# Mutating a nanobody against a cystatin

The target was cystatin from Cyprinoidei: MNTEMLKCGEWTPEEPITPEEEDICLKMKSDIEKKAGVTFKAYIPLSFRTQLVSGTNHLVKVYVGVGVCVHAMIYEALPCSGRKMTVTGVQHPKIACEPLIPFGH

The starting nanobody, numbered sequentially along its chain, was: EVQLVESGGGLVQPGRSLTLSCAASGSTSDVAFAGWYRQAPGKQRELVAAIGIRHIYYADSVKGRFTISRDNAKNSIYLQMNSLRPEDTALYYCARIIVGEGVYIYWGQGTQVTVSS

This is the structural model for those sequences.
């Protein structure tokens, strides 16, 4: 039996947003809003972490105004599965200084 | 570690134009966001325009009238405000968000824009 389970790929450190991750955040905006239960007037991606699995998990931090962020988990399927993206979880509200901490679905 | 200096505010008549400038000094690498907020009396501070990595954001109330731009050589951002209206009257703040070991928000002290006859 195995109680300390780090058998999947490791999460990268939190990194400043890149053009590629910004595009993902913008593409998934409506799905993130749906899970958060709110429409964001400001929506500015700030940072991210990734984890290689069978596909890629993207954990993203998006500034949504007045010192408030949303943290979202986005699964990107492998290219052979069409790279379908699904928002699997959302944490909102978060304050801007809160670190990106991986969370369950 | 970042200092932001706004300039260009003033009193103007409706329909006229004004350009706000915001120069940054200090460590400015890893900037995730540069933008302009405004706060009118009795209202909360609101985002007016911002530049992310390559996407530009405008509040609905200013689209088509305001243009944000960046001059990396001068480490500056600008807000060109055309067709000004009395409801644009506010204290305008420059802001930068820098991601390093954490997320840090830096604000300027603000520059007043007053649009009235």
């Amino acid at each position: 039996m195995n109680t300390e389970m780090l058998k999947c790929g490791e999460w990268t450190p939190e990194e400043p947003i890149t053009p590629e991750e910004e595009d993902i955040c913008l593409k998934m905006k409506s799905d993130i809003e749906k899970k958060a239960g709110v429409t964001f007037k400001a929506y500015i991606p700030l940072s991210f972490r990734t984890q290689l699995v069978s596909g890629t998990n993207h954990l993203v931090k998006v500034y949504v105004g007045v010192g408030v962020c949303v943290h979202a988990m986005i699964y990107e399927a492998l290219p052979c599965s069409g790279r379908k993206m699904t928002v699997t979880g959302v944490q909102h509200p978060k304050i801007a200084c809160e670190p990106l901490i991986p969370f369950g679905h | 570690e970042v200092q932001l200096v706004e300039s260009g505010g003033g009193l103007v008549q409706p329909g006229r134009s004004l350009t706000l400038s915001c120069a940054a000094s200090g460590s400015t690498s890893d900037v995730a966001f540069a933008g302009w907020y405004r706060q009118a009396p009795g209202k909360q501070r609101e985002l007016v325009a911002a530049i992310g990595i390559r996407h530009i954001y405008y509040a609905d109330s200013v689209k088509g009238r305001f243009t944000i731009s960046r001059d990396n050589a001068k480490n500056s951002i600008y807000l060109q405000m055309n067709s000004l209206r009395p409801e644009d009257t506010a204290l305008y703040y420059c802001a930068r968000i820098i991601v390093g070991e954490g997320v840090y928000i830096y604000w300027g002290q603000g520059t007043q824009v007053t649009v009235s006859s």

Nothing was measured in a lab, so every structure and every effect below is a computed prediction.

## CDR2 and CDR3

Round 1 made G52V in CDR2, the second of the binder's three recognition loops. The starting design, which served as the running best, could not be placed reliably on the target, so none of its residues had known contacts. The mutation seemed to hurt predicted binding, and the variant's placement was also uncertain. Valine restricts the backbone far more than glycine, which may have disturbed the loop.

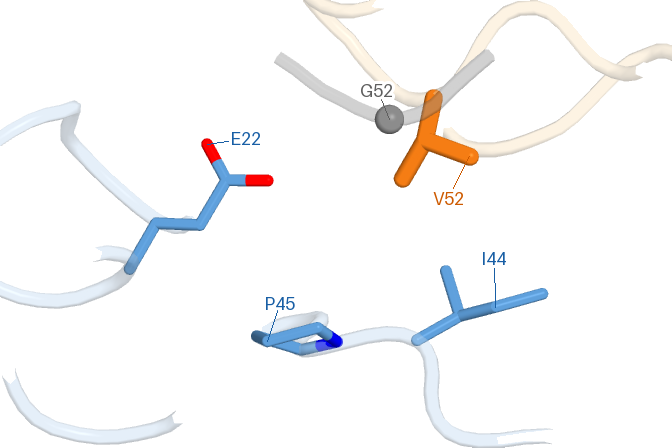
G52V with target E22, I44 and P45, showing the old side chain in gray, the new one in orange and target residues in blue. In every panel, a dashed line is a polar contact in that particular model; a bond that most other predictions lack is treated as absent in the text.

Round 2 tried I53V at the next binder position. The variant's modelled hold on the target was about the same, and the mutation was not kept. No dependable pose emerged, but valine is an isoleucine shortened by one carbon and may have been similar enough to stand in.

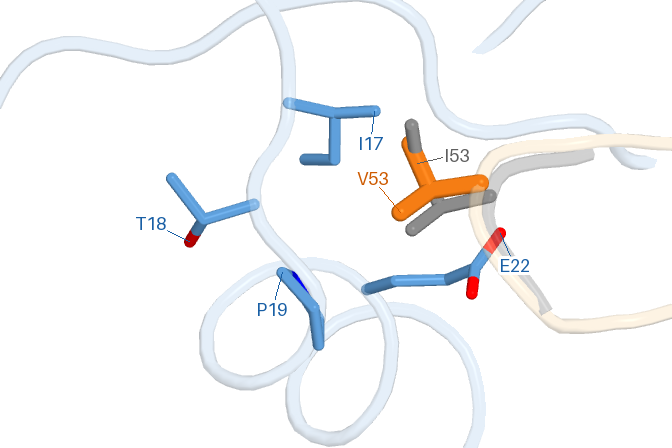
I53V with target I17, T18, P19 and E22.

Round 3 returned to the binder's G52 with G52A, adding only a methyl group. The computed verdict was that binding worsened. Contacts were again unresolved, although losses with both alanine and valine suggested a need for glycine's small size or backbone freedom.

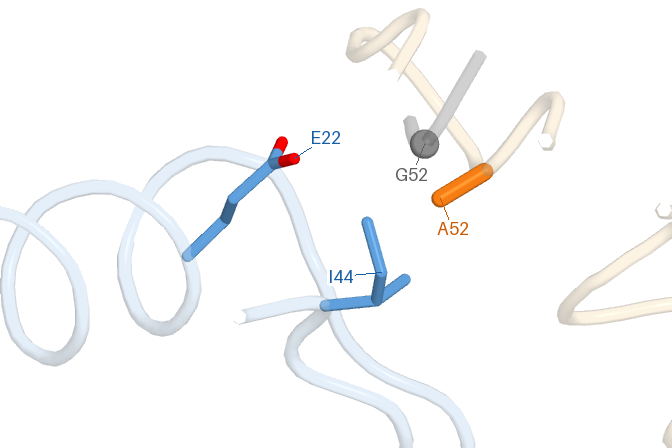
G52A with target E22 and I44.

Round 4 moved to the binder's CDR3 with V103I, lengthening a branched hydrophobic side chain. Predicted affinity moved downward. Without a trustworthy pose, the cost of so modest a change went unexplained.

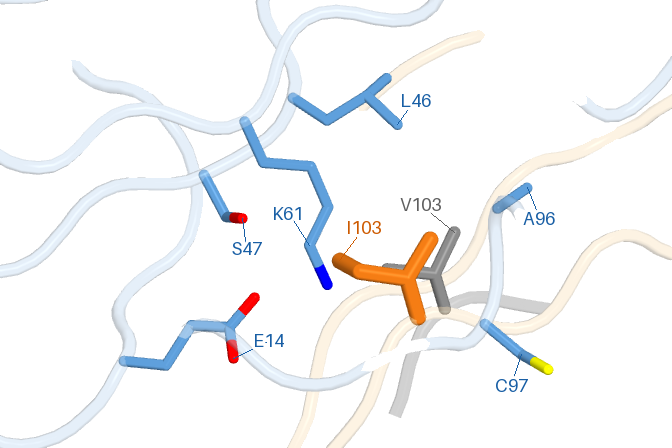
V103I with target E14, L46, S47, K61, A96 and C97.

Round 5 made H55K in CDR2, exchanging a compact ring for a long, positively charged chain. This binder was expected to bind more loosely than the running best. Its position on the target stayed unclear, so the effects of charge and shape could not be separated.

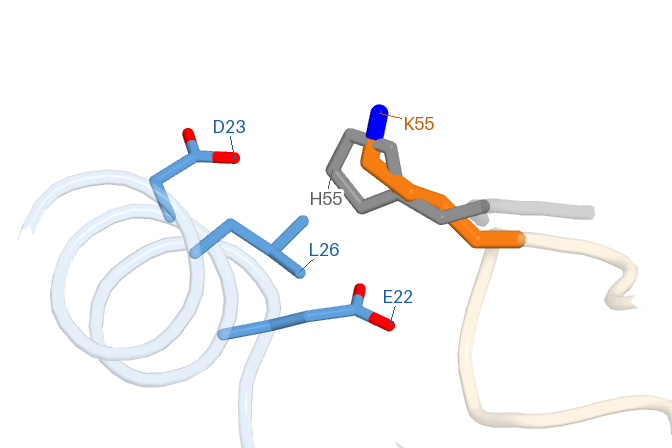
H55K with target E22, D23 and L26.

Round 6 removed the same side chain with H55G. With glycine in place, the binder underperformed the running best in the prediction. No contacts could be assigned, but the two losses at this position hinted that histidine supplied something neither replacement could.

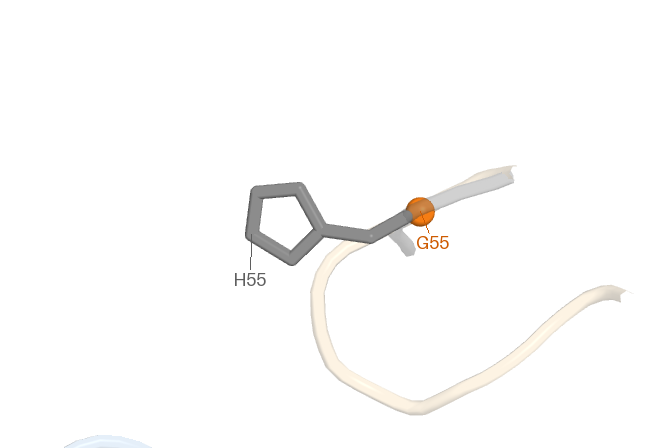
H55G, with the old binder overlaid on the new pose and no target residue near enough to draw.

Round 7 made I97L in CDR3, keeping the side chain's size while moving its branch point. This appeared to harm modelled binding. The pose remained unsettled, but because both residues are hydrophobic, shape was the likelier cause.

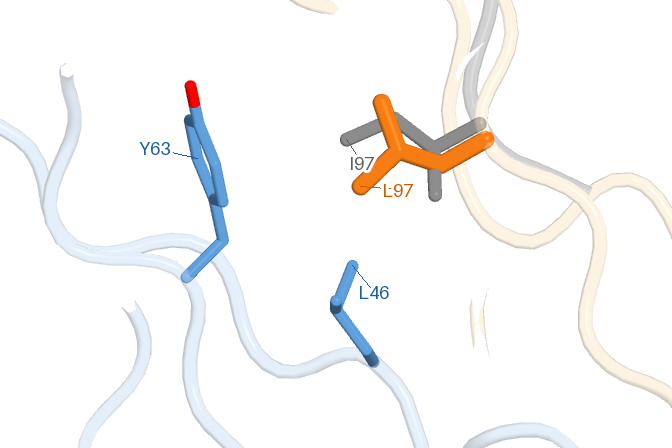
I97L with target L46 and Y63.

Round 8 put a long, charged side chain at that position with I97R. The binder's predicted hold on the target was weaker. There were no reliable contacts to inspect, though both results at position 97 fitted a preference for isoleucine's particular nonpolar shape.

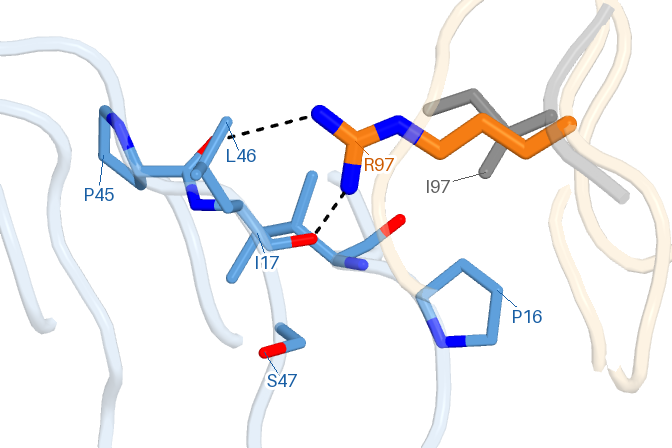
I97R with target P16, I17, P45, L46 and S47, the old binder overlaid on the new pose.

Round 9 made V99E, replacing a small hydrophobic residue in CDR3 with an acid. Binding was computed to be worse. The variant had no clear pose either, so the cost of burying a charge was only a possible explanation.

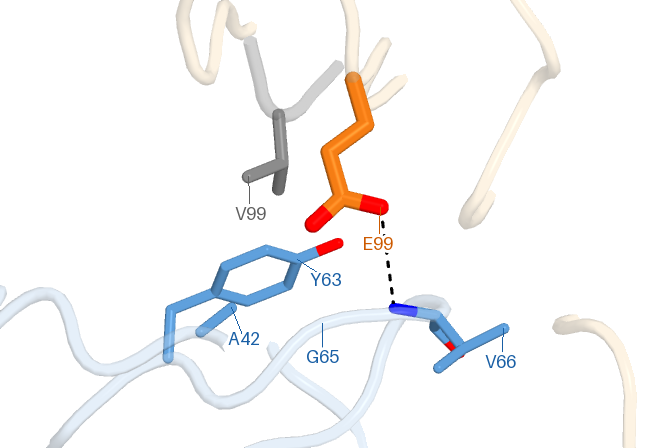
V99E with target A42, Y63, G65 and V66, the old binder overlaid on the new pose.

Round 10 went back to CDR2 with R54G, removing a long side chain and its positive charge. Under this mutation, expected affinity fell. With the placement still in doubt, either a lost interaction or a floppier loop could have been responsible.

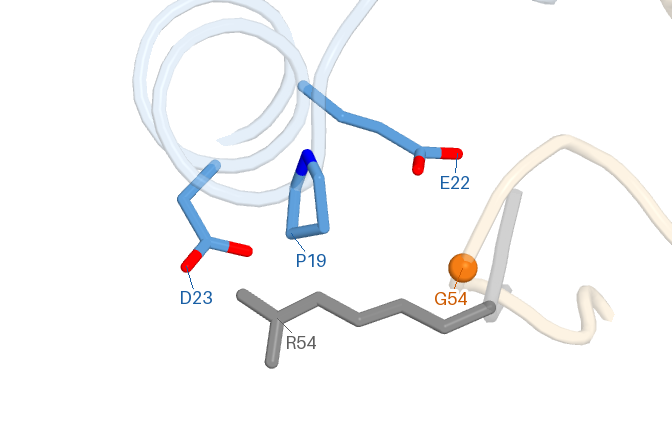
R54G with target P19, E22 and D23.

Round 11 tried R54P, which constrains the backbone at the same binder position. The variant was predicted to bind more loosely. It too lacked a dependable pose, but losses with both a flexible and a rigid replacement pointed toward the missing arginine itself.

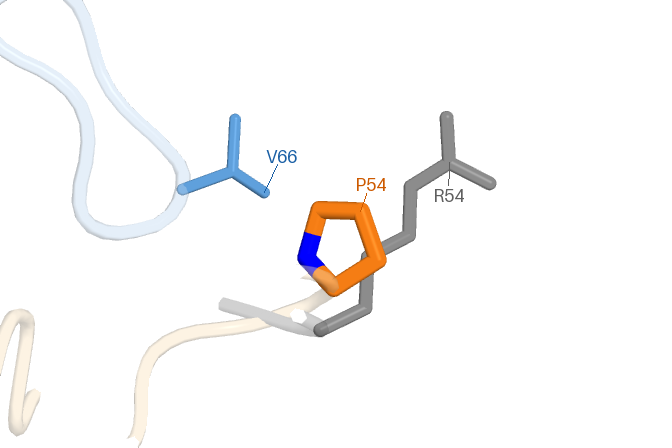
R54P with target V66, the old binder overlaid on the new pose.

## CDR1

Round 12 made A32I, enlarging a small side chain in the binder's CDR1. In the prediction, this variant fell short of the running best, which was still the starting design. Crowding was a plausible reason, though no reliable structure was available to support it.

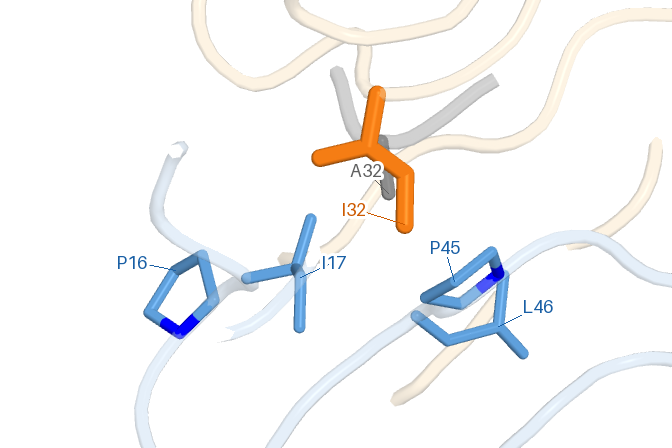
A32I with target P16, I17, P45 and L46.

Round 13 made D30G in the same loop, removing an aspartate whose contacts were unknown. The mutation seemed to help predicted binding, and the variant became the running best. The binder now had a credible pose, yet its G30 made no consistent contact with the target. The benefit was therefore probably indirect: glycine may have allowed a different loop shape, or losing the charge may have eased the approach to an acidic surface.

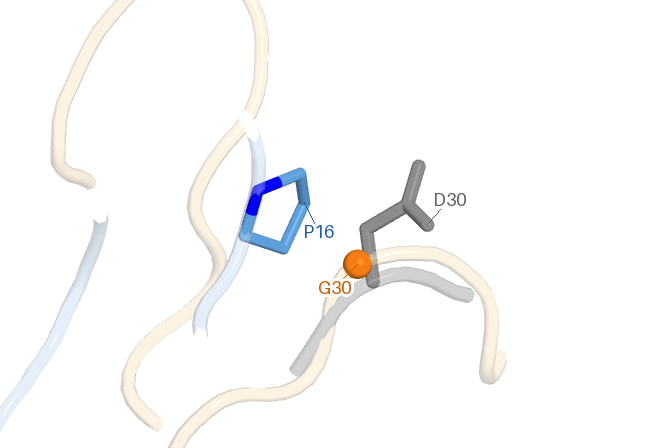
D30G with target P16.

## Side-chain charge in CDR3 and CDR2

Round 14 added E101G to the D30G design. The binder's E101, in CDR3, had no lasting contact with the target. The variant's modelled hold was stronger, and both mutations were carried forward.

The new glycine had no regular partner either, but contacts shifted elsewhere. Binder F33 settled against target Y63, binder R54 formed a salt bridge with target E22, and binder Y57 met target K41. Meanwhile, packing was lost between binder L47 and target I44, binder H55 and target E22, and binder V99 and target L46. A more flexible or less acidic CDR3 may have let the whole nanobody seat differently.

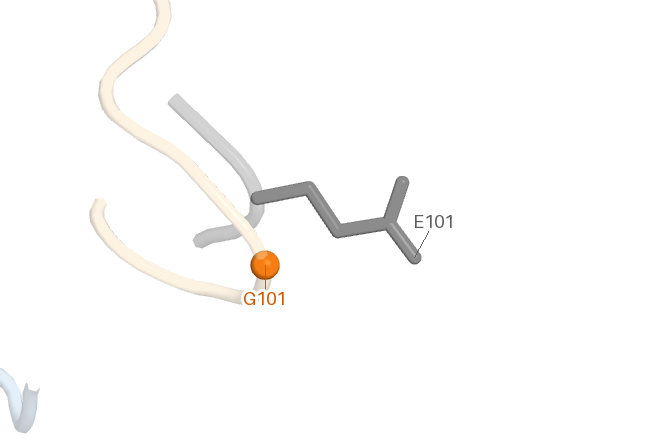
E101G, with no target residue near enough to draw.

Round 15 made R54N in CDR2. In the running best, binder R54 lay against target P19, hydrogen-bonded to that proline's backbone, and formed salt bridges with target E22 and D23. Its own backbone also hydrogen-bonded to target E22. The predicted verdict was worse binding, so arginine stayed.

Asparagine kept the packing against target P19 and the backbone bond to target E22, but lost the salt bridges and the bond to the proline's backbone. Arginine's reach and positive charge probably suited this acidic stretch of helix, which would also account for the glycine and proline results.

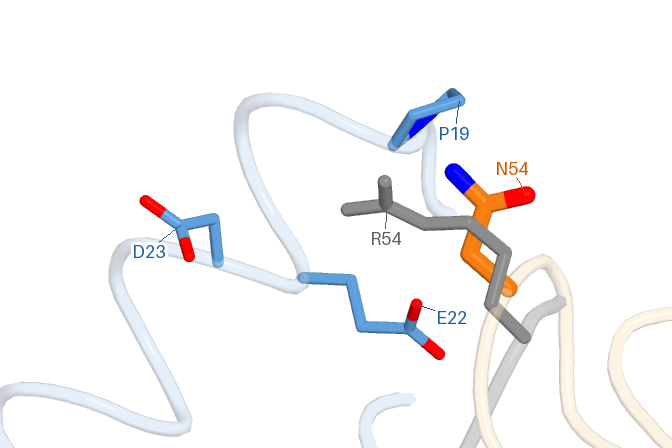
R54N with target P19, E22 and D23.

Round 16 made I105E in CDR3, replacing an isoleucine that had no persistent contact with the target. Predicted affinity moved sharply upward, and I105E joined D30G and E101G in the running best.

Binder E105 only grazed target A96. Elsewhere, binder D60 gained a salt bridge with target K41, binder V103 came to rest on target C97, and binder R54 traded its backbone hydrogen bond to target E22 for packing against that residue. The glutamate's own contact did not explain so large a gain. A polar residue at the rim may have favored a better seating of the other side chains.

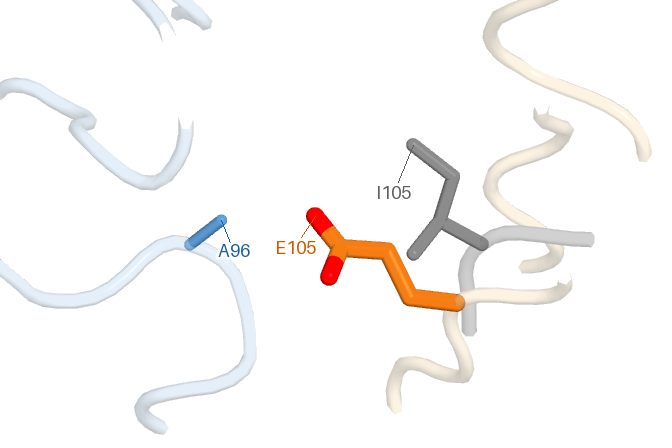
I105E with target A96.

## Binder position 57 and the target's K41 to I44 segment

Round 17 made Y57I in CDR2, where the binder's tyrosine lay across target K41, A42 and I44. With this change, the binder was predicted to bind far more loosely, and the running best stood.

Isoleucine still reached target A42 and I44, but not K41. The salt bridge from binder D60 to that lysine also disappeared, as did the backbone hydrogen bond from binder H55 to target E22 and the packing of binder I97 against target Y63. Binder V103 gained contact with target A96. An aromatic ring can support the hydrocarbon stem of a lysine, so the tyrosine may have helped position target K41 for its salt bridge.

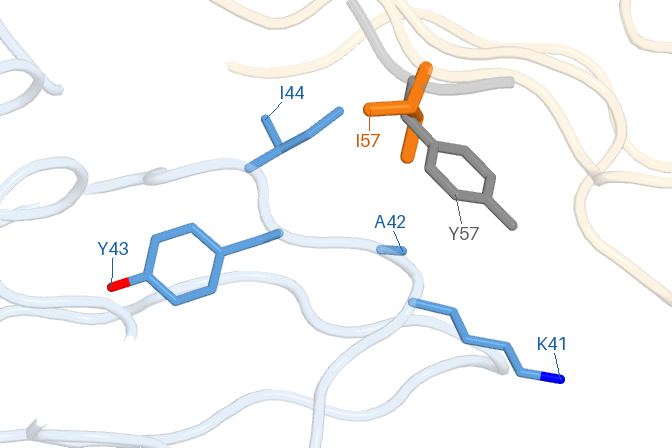
Y57I with target K41, A42, Y43 and I44.

Round 18 replaced the same tyrosine with a small polar residue, through Y57T. With threonine in place, the binder's computed binding fell far below that of the running best.

Threonine kept no stable contact with the target. Around target E22, binder I53 and R54 lost their packing and R54 lost its salt bridge, while binder I53 gained a backbone hydrogen bond and binder H55 gained packing. Threonine was probably too small to cover the tyrosine's patch, and the disturbance appeared to spread along CDR2.

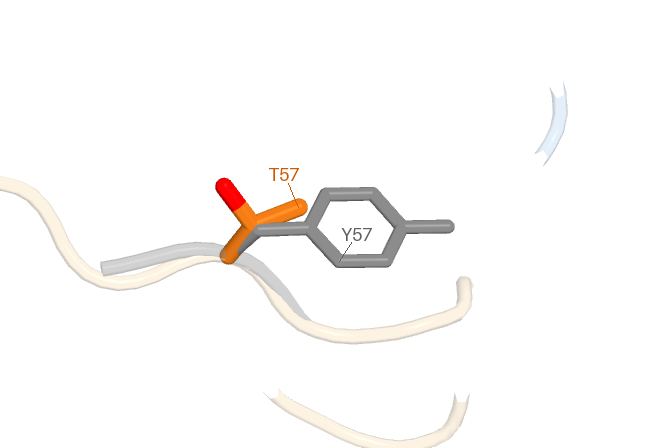
Y57T, with the old binder overlaid on the new pose and no target residue near enough to draw.

Round 19 tried Y57L, offering a different hydrophobic shape to the tyrosine's patch. This seemed to hurt predicted binding, though less than isoleucine or threonine had, and tyrosine was retained.

Leucine touched target A42 and I44 but missed K41. Binder H55 lost its backbone bond to target E22, and binder V103 shifted from target C97 to A96. The salt bridge from binder D60 survived, perhaps softening the loss relative to isoleucine, although it had also survived with threonine. Every replacement lost its own contact with target K41, suggesting that the ring's breadth mattered.

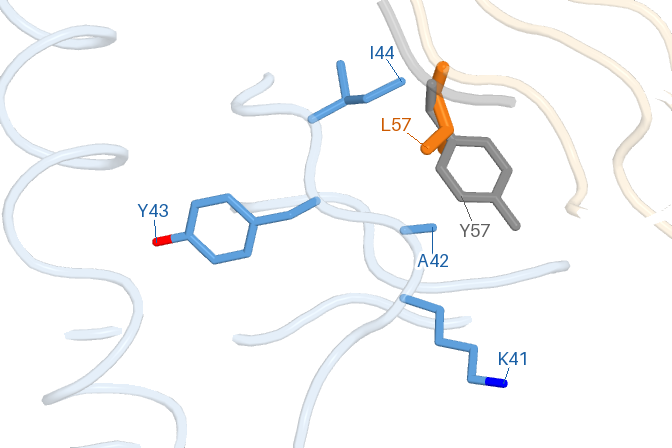
Y57L with target K41, A42, Y43 and I44.

## The whole interface

The best design overall carried D30G, E101G and I105E, and was predicted to bind far better than the start, with a confidently modelled interface.

Its sequence was: EVQLVESGGGLVQPGRSLTLSCAASGSTSGVAFAGWYRQAPGKQRELVAAIGIRHIYYADSVKGRFTISRDNAKNSIYLQMNSLRPEDTALYYCARIIVGGGVYEYWGQGTQVTVSS

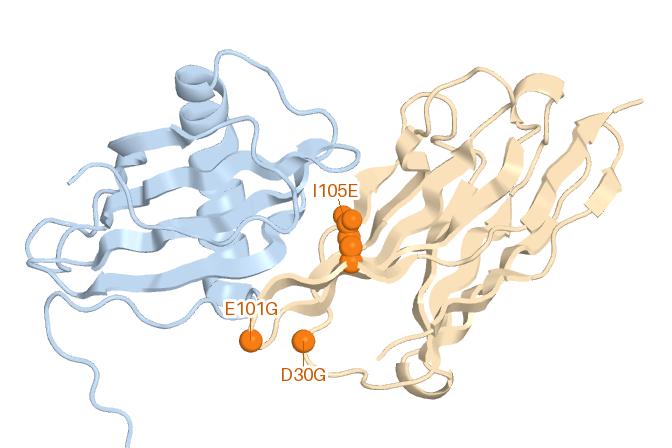
The final complex, with the target in pale blue, the binder in pale orange and side chains that differ from the start as orange spheres.

The predictions favored a binder with two anchors in CDR2. One was a long, positive side chain, R54, facing the helix that bears target P19, E22 and D23. The other was a broad aromatic ring, Y57, across target K41, A42 and I44, with binder framework residue D60 pairing with the lysine. Nearby, the binder did best with glycine at 52 and histidine at 55. Binder I53 rested on target I17, T18, P19 and E22, and valine was tolerated there in the starting design.

A largely nonpolar patch carried much of the remaining interface. Binder F33 covered target I44, L46 and Y63, binder A32 met target L46, and binder I97 met target L46 and Y63. Binder framework residue Y37 hydrogen-bonded to target Y63 and touched target V66. Binder V99 lay against target E15, P16 and S47, and binder V103 against target C97. The predictions favored keeping alanine at 32, isoleucine at 97 and valine at 99 and 103, although those comparisons came from designs with uncertain poses.

At positions with little or no direct contact, the predictions favored glycine at binder positions 30 and 101 and glutamate at 105. Both removing and adding an acid helped, so location seemed to matter more than net charge. They argued against adding bulk at binder positions 32, 52 or 103, introducing charge at 97 or 99, and giving up either the arginine at 54 or the tyrosine at 57.